Biochemist: The target is a ribbon-helix-helix domain-containing protein from Pseudomonadota.

Target sequence: MKEITRTQTGVRLESRLLKVLKALATELDLSLGDLLEGIVLHAFEGKAPFSQVTLKKIRTLRAVYGARAHENER

Starting nanobody sequence: QVQLQESGGGLVQAGGSLRLSCAASAAIANFYIMGWYRQAPGKERAAAAAARRDGRTNAADSVKGRFTISRDNAKNTVYLQMNSLKPEDTAVYYCAAEYIPDDELAYWGQGTQVTVSS

Modelled complex:
Amino acid sequence: MKEITRTQTGVRLESRLLKVLKALATELDLSLGDLLEGIVLHAFEGKAPFSQVTLKKIRTLRAVYGARAHENER
Amino acid sequence: QVQLQESGGGLVQAGGSLRLSCAASAAIANFYIMGWYRQAPGKERAAAAAARRDGRTNAADSVKGRFTISRDNAKNTVYLQMNSLKPEDTAVYYCAAEYIPDDELAYWGQGTQVTVSS
């Protein structure tokens, strides 16, 4: 395998999504870059990016930062 | 496809040493966590030791002080130095690697037998 290098780049993300990602990275003791890299690598290999345990953590964080999974019924 | 190749297992007398190696091939990036699990006959697979990409390590209490984990990120390889081996260390040792701290999504090696005779 060739030497692995990393390059810094910037992206624009929806603000509440970014807050959830940063909180998840902290929960998993990862940098944001390492988290994003892991998500993308799983997706490239056709794997789910997270287990059910981690998805449960994400649902809690989404509730904290106001990311709504469902709109009002009424 | 990512493959983990283990080596270094075998038969050794109690008190002896072995060094296990596990190299990851076809990976685009270094795994965040690489480590070793072991499964003794009739028991569940249990974590033995793990090393993070940033150099932090941990080990199970049962092997602490006797097993030393290290990794070479340039080679995407993890090593387990096993000293002062006991018959209770007899097990199949599995290499595991994770892009995210989530062992349900880990990549696994085929396992290598370690047998410690008295």

Structural biologist: All structures and binding outcomes here are computed, not measured.

Biochemist: Numbering each chain sequentially, does binding drop after the binder swaps R52S/L105F?

Structural biologist: No, it is predicted to stay level, so the starting sequence remains the working design. Binder R52 only grazes the target, while L105 rests against target H42, K47 and F50. Neither replacement holds a steady contact. New hydrogen bonds elsewhere, to target H42 and S51, may offset the losses, which include salt bridges to target D29 and E37.

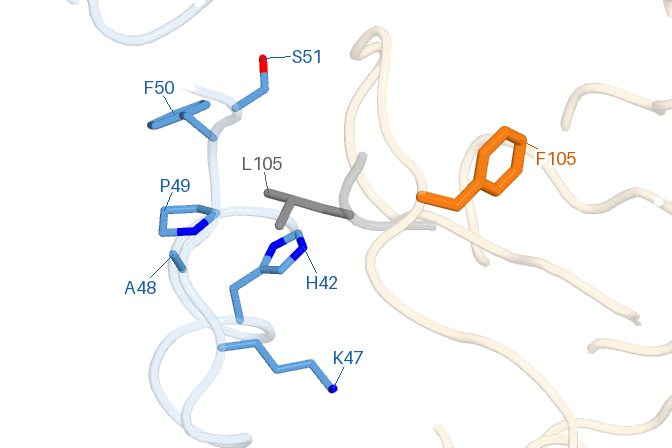
Binder L105F near target H42, K47 and F50, with the old side chain gray, the new one orange and target residues blue. Only one of the repeated predictions is pictured each time, with dashes for its possible hydrogen bonds; the text follows the consensus of the predictions, so the two can differ.

Biochemist: Explain what D102I/Y107K does to binding.

Structural biologist: It severely impairs predicted binding, and no reliable pose emerges. Binder D102 hydrogen-bonds to target S51 and T54, and Y107 to target E45. Isoleucine's side chain cannot hydrogen-bond, and lysine would bring positive charge near target K47, so either could be responsible.

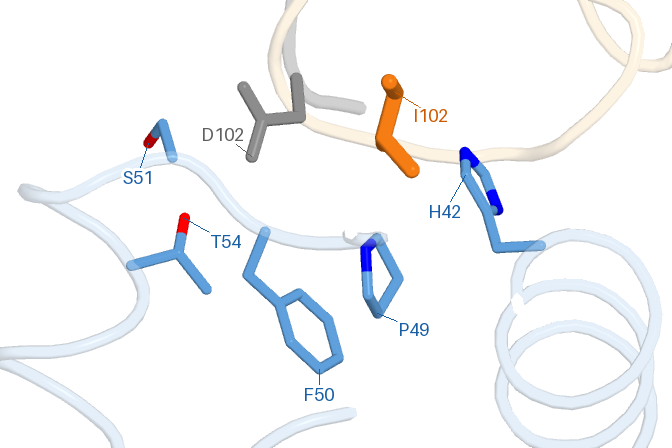
Binder D102I near target S51 and T54.

Biochemist: Does A29S/L105R tend to improve or spoil binding?

Structural biologist: It tends to spoil it in the predictions, leaving the pose uncertain. Binder A29 makes little contact, while L105 lies against target F50 and K47. Arginine may suit that greasy, positively charged spot poorly, but this round cannot separate the swaps.

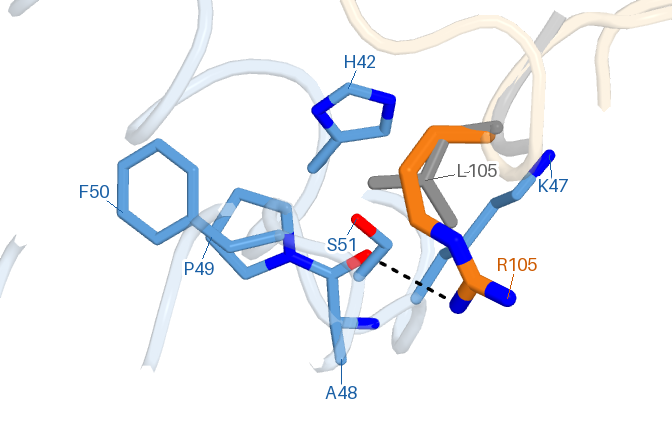
Binder L105R near target H42, K47 and F50.

Biochemist: Would A29S/N30D bind any differently from the working design?

Structural biologist: Yes, more weakly by prediction, with no dependable pose. Binder N30 originally touches target I4. An added negative charge might be unwelcome near that hydrophobic residue or target E37, though the serine could also contribute.

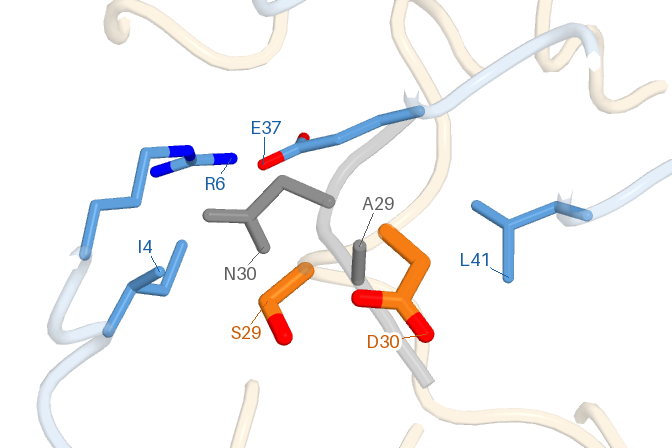
Binder A29S/N30D near target I4, R6, E37 and L41.

Biochemist: Would I100Q/P101V bind better or worse?

Structural biologist: Far worse, as modelled, and the binder cannot be placed with confidence. In its CDR3 loop, I100 nestles against target G38, I39, H42 and F50, and P101 against target L28 and L30. Glutamine probably fits this largely hydrophobic surface badly, and losing proline may loosen the loop.

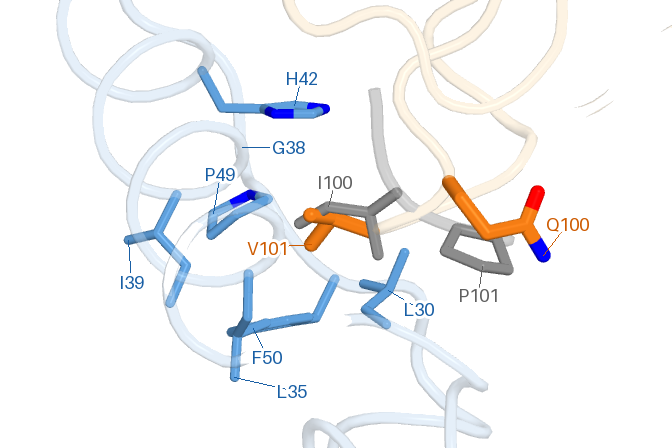
Binder I100Q/P101V near target L30, G38, I39, H42 and F50.

Biochemist: Does binding go down after Y32F?

Structural biologist: No, it is expected to hold steady, and the swap is not kept. Removing the hydroxyl from this CDR1 residue costs a hydrogen bond to the backbone of target D29. The ring still meets target L30 and now D34 too, which may compensate.

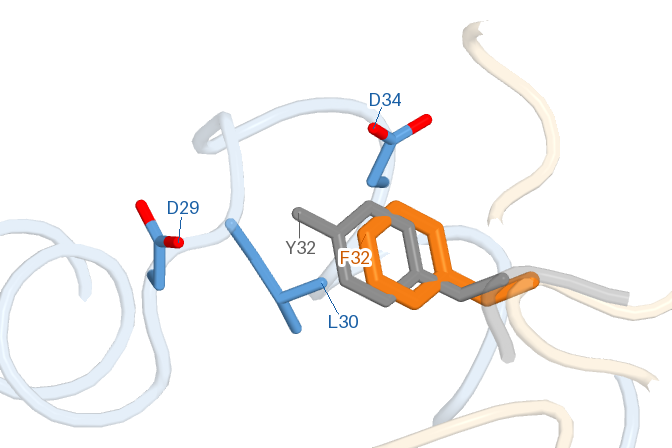
Binder Y32F near target D29, L30 and D34.

Biochemist: What does E98N do to binding?

Structural biologist: It greatly enhances predicted binding and enters the working design. Binder E98, in CDR3, has no stable contact, and asparagine merely brushes target H42 and P49, so direct contacts hardly explain the gain. The loop may settle differently: binder Y99 gains packing on target G38 and a backbone hydrogen bond to target H42, and binder D102 reaches target F50, while binder L105 leaves target H42 and K47.

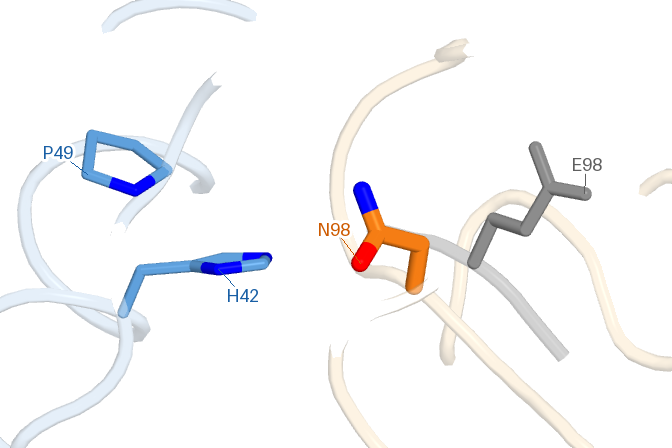
Binder E98N near target H42 and P49.

Biochemist: Is E104S/A106S likely to improve binding or spoil it?

Structural biologist: It is predicted to spoil it. Binder E104 leans on target S51, and A106 on target K47, whereas the serines scarcely reach them. Binder Y99 also loses its backbone bond to target H42. Small polar residues may support this end of CDR3 less well.

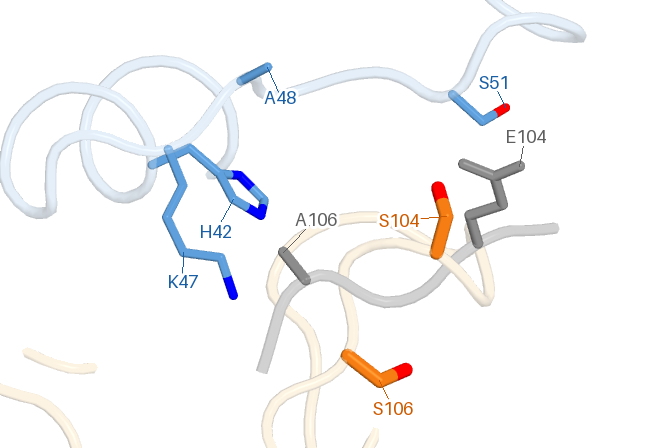
Binder E104S/A106S near target K47 and S51.

Biochemist: Would Y32F make any difference now that N98 is in place?

Structural biologist: Yes, computed binding is weaker, so tyrosine stays. The new ring again touches target L30 and D34, which does not explain the decline. Farther away, binder Y99 loses its packing on target G38 and its backbone bond to target H42, suggesting that the effect depends on how CDR3 sits.

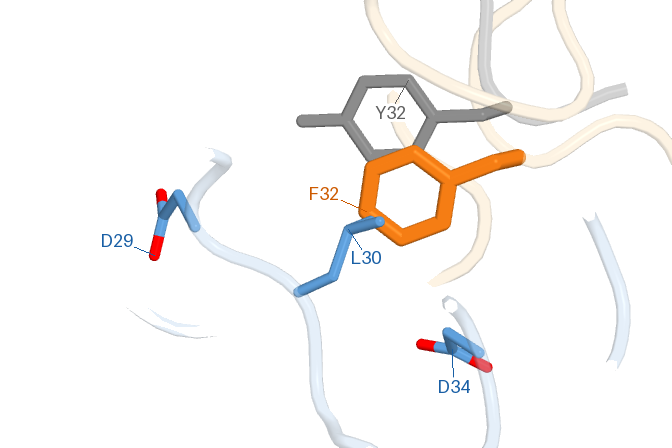
Binder Y32F beside target D29, L30 and D34.

Biochemist: Would Y107R bind better or worse than the working design?

Structural biologist: Far worse, by prediction. Binder Y107 hydrogen-bonds to target E45 and lies against K47. Arginine forms a salt bridge with target E45 and a hydrogen bond to H42, but puts its positive charge beside target K47. Repulsion and the missing ring plausibly outweigh those new bonds.

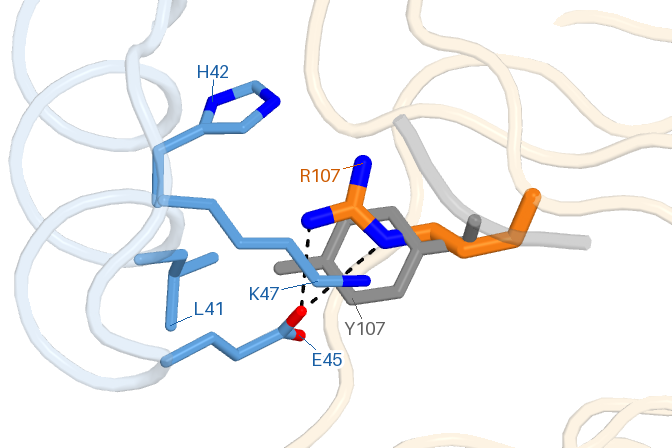
Binder Y107R near target H42, E45 and K47.

Biochemist: After A29S/L105F, does binding fall?

Structural biologist: No, predicted binding rises, and both swaps join the working design. Where alanine barely reaches, binder S29 hydrogen-bonds to target R6 and E37. Binder position 105 has no steady contact before or after. Binder N98 also gains a hydrogen bond to target H42, and D103 meets target V53. The serine offers the more visible explanation, but this round does not isolate it.

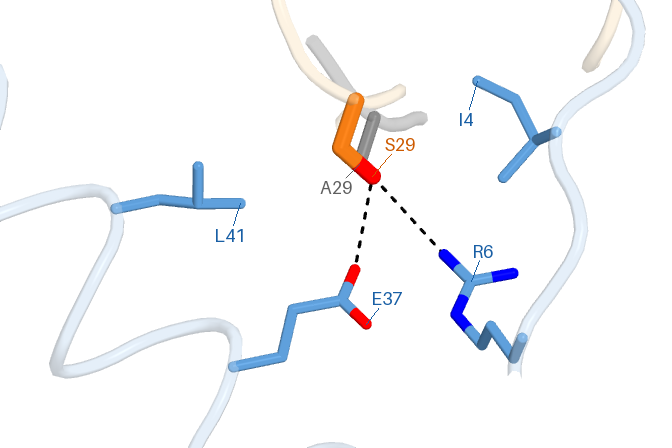
Binder A29S near target R6 and E37.

Biochemist: Explain the effect of N98S.

Structural biologist: It sharply impairs modelled binding. Serine still hydrogen-bonds to target H42, so that bond is evidently not enough. Over in CDR1, binder S29 loses its bonds to target R6 and E37, and I28 leaves target L41. The shorter side chain may change how the whole binder sits.

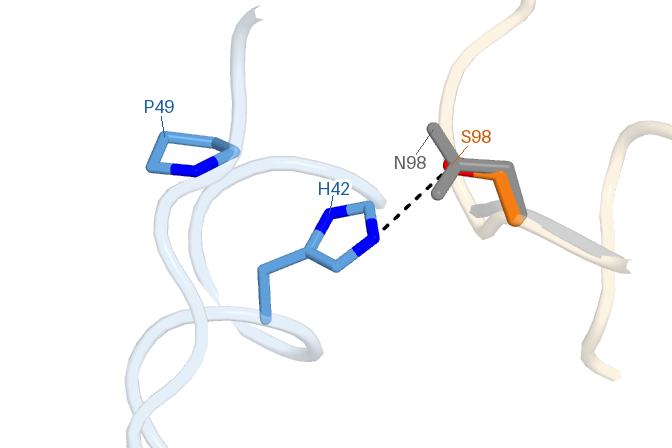
Binder N98S near target H42 and P49.

Biochemist: Does I100N/D102Q tend to help or harm binding?

Structural biologist: It does great harm in the predictions, and no trustworthy pose remains. Asparagine puts a polar amide where binder I100 covers target I39, P49 and F50. Glutamine is longer than binder D102 and uncharged, so it may miss the hydrogen bonds to target S51 and T54. Either or both could matter.

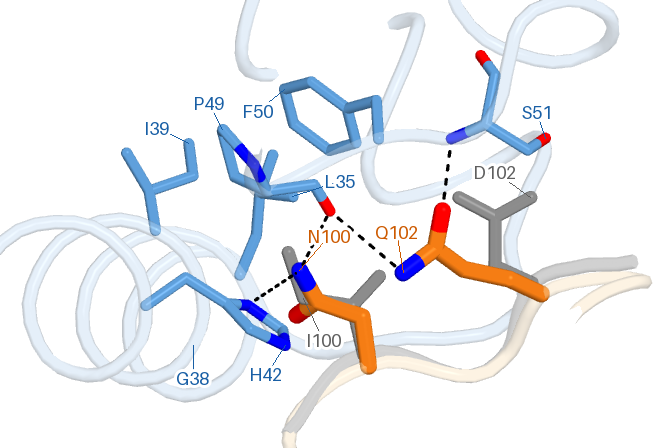
Binder I100N/D102Q near target I39, P49, F50 and S51.

Biochemist: Would Y32F/N58Y leave binding any different?

Structural biologist: Yes, it is predicted to be stronger, and both swaps are carried forward. Binder F32 touches target L30 and D34, and I100 now reaches target L35. Binder position 58, in CDR2, has no steady contact either way. Since Y32F alone is neutral or harmful in earlier backgrounds, the gain could come from Y58, the pairing or the changed background; the contacts do not settle it.

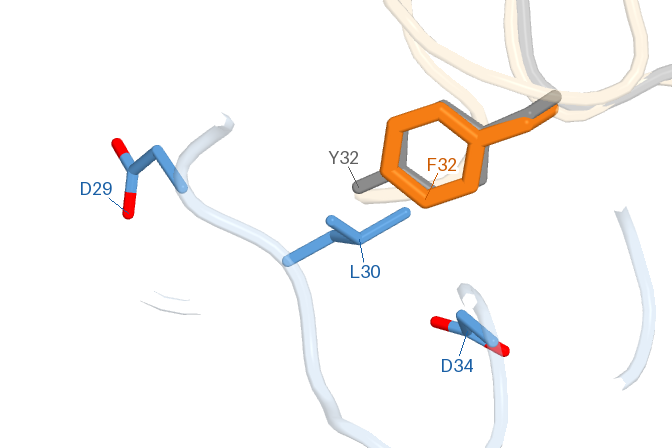
Binder Y32F with target D29, L30 and D34.

Biochemist: Is E104N better or worse for binding?

Structural biologist: Neither; the prediction is about the same, so the working design keeps E104. Both side chains rest against target S51, which suggests that this contact does not need a negative charge.

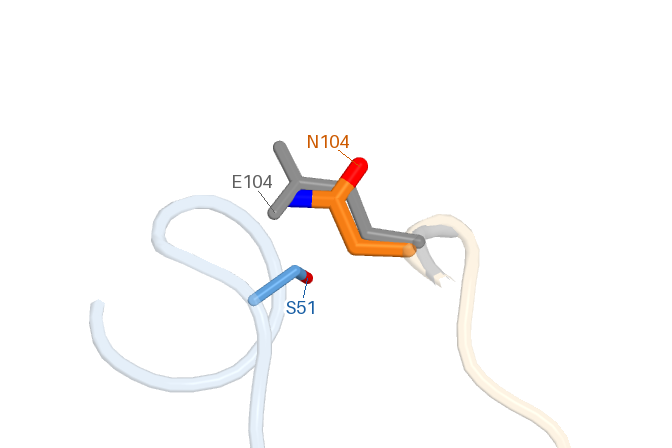
Binder E104N near target S51.

Biochemist: Does binding decline with S29R/N98F?

Structural biologist: Yes, steeply, as computed. Binder R29 makes a salt bridge with target E37 and touches L41, but gives up serine's hydrogen bond to target R6. Binder F98 loses the bond to target H42 and finds no lasting contact, and binder R53 loses its salt bridge to target E37. Bulk may be disruptive at either site.

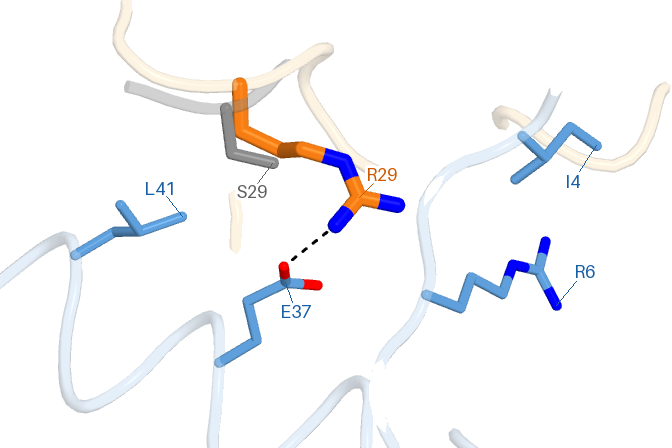
Binder S29R near target R6, E37 and L41.

Biochemist: What does R53G/Y99L do?

Structural biologist: It badly impairs predicted binding and leaves the pose unresolved. Binder R53, in CDR2, forms salt bridges with target D34 and E37 despite lying near target R6; glycine cannot. Binder Y99 spreads over target G38, L41 and H42 and hydrogen-bonds to E45, whereas leucine has neither ring nor hydroxyl. Their separate costs are unknown.

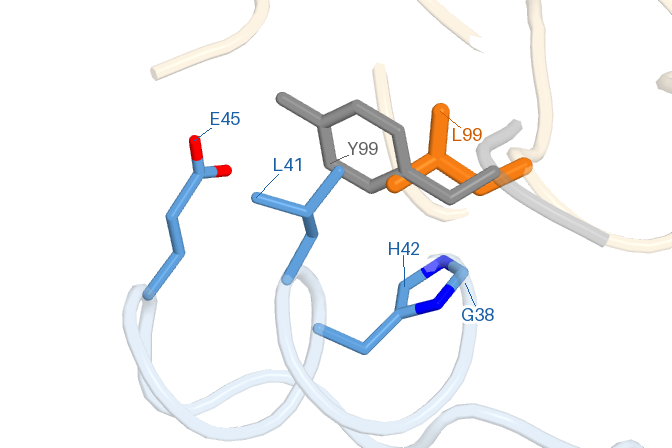
Binder Y99L near target G38, L41, H42 and E45.

Biochemist: Does N98T tend to improve or spoil binding?

Structural biologist: It is expected to spoil it severely. Threonine only skims target H42, without asparagine's hydrogen bond. Binder S29 and N30 lose their bonds to target R6, and S29 its bond to target E37. As with serine, a change here seems to unsettle CDR1.

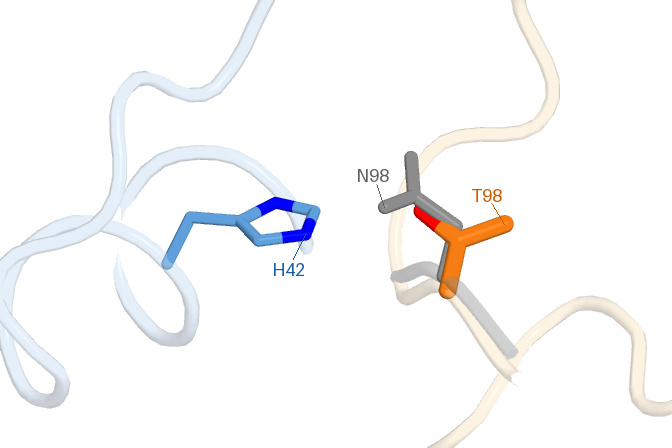
Binder N98T near target H42.

Biochemist: Would S29A/N98G bind any differently?

Structural biologist: Yes, more weakly in the predictions. Alanine gives up the hydrogen bonds to target R6 and E37, and glycine the one to target H42. New backbone bonds, from binder I28 to target E45 and from binder Y99 to target H42, apparently fail to make up the difference.

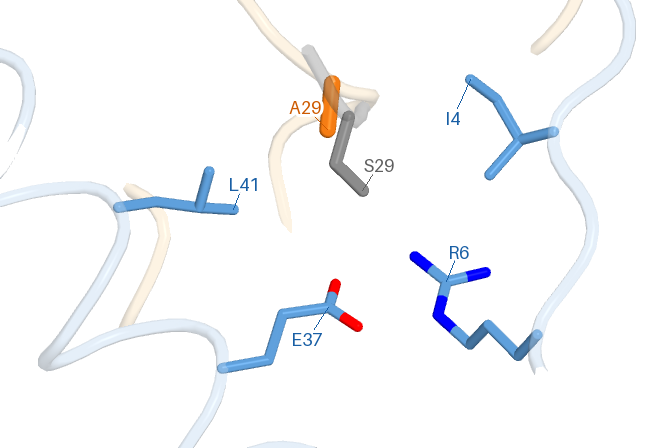
Binder S29A near target I4, R6, E37 and L41.

Biochemist: Which design comes out best overall?

Structural biologist: The one carrying A29S/Y32F/N58Y/E98N/L105F. It is predicted to bind far better than the start, with a confidently modelled interface.

Its sequence is: QVQLQESGGGLVQAGGSLRLSCAASAAISNFFIMGWYRQAPGKERAAAAAARRDGRTYAADSVKGRFTISRDNAKNTVYLQMNSLKPEDTAVYYCAANYIPDDEFAYWGQGTQVTVSS

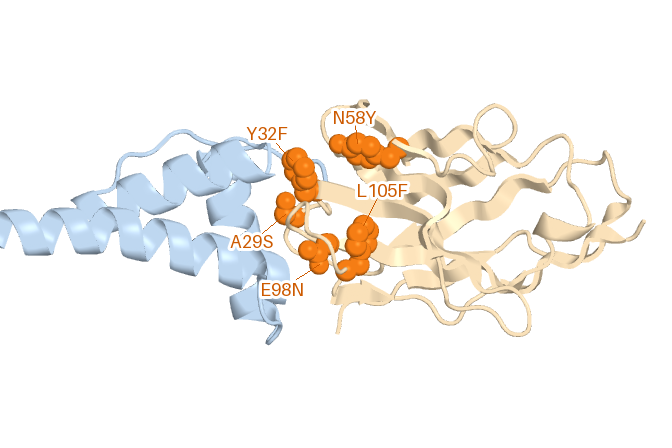
The whole final complex, with the target pale blue, the binder pale orange and side chains that differ from the start as orange spheres.

Biochemist: What does this target want from a binder?

Structural biologist: The predictions favor a CDR3 with a hydrophobic center and polar edges. Binder Y99 and I100 cover the target helix around G38 and H42, I100 also reaches target F50, and P101 meets target L28 and L30. Around them, binder D102 hydrogen-bonds to target S51 and T54, and Y107 to target E45. At binder position 98, asparagine clearly beats glutamate, serine and threonine.

In the other loops, the favored design offers a small hydroxyl at 29 for target R6 and E37, an aromatic ring at 32 for target L30, and arginines at 53 and 56 for the target's acidic D34, E37 and D29. Binder position 104 tolerates asparagine, while Y58 and F105 have no demonstrated benefit of their own.

The predictions argue against positive charge at binder position 107, beside target K47. On the less certain evidence of paired swaps, they also discourage polar residues at 100, replacing D102, bulk at 29 and 98, and stripping away R53 and Y99. An added salt bridge or a preserved hydrogen bond is no guarantee, so judge each swap by the whole predicted interface.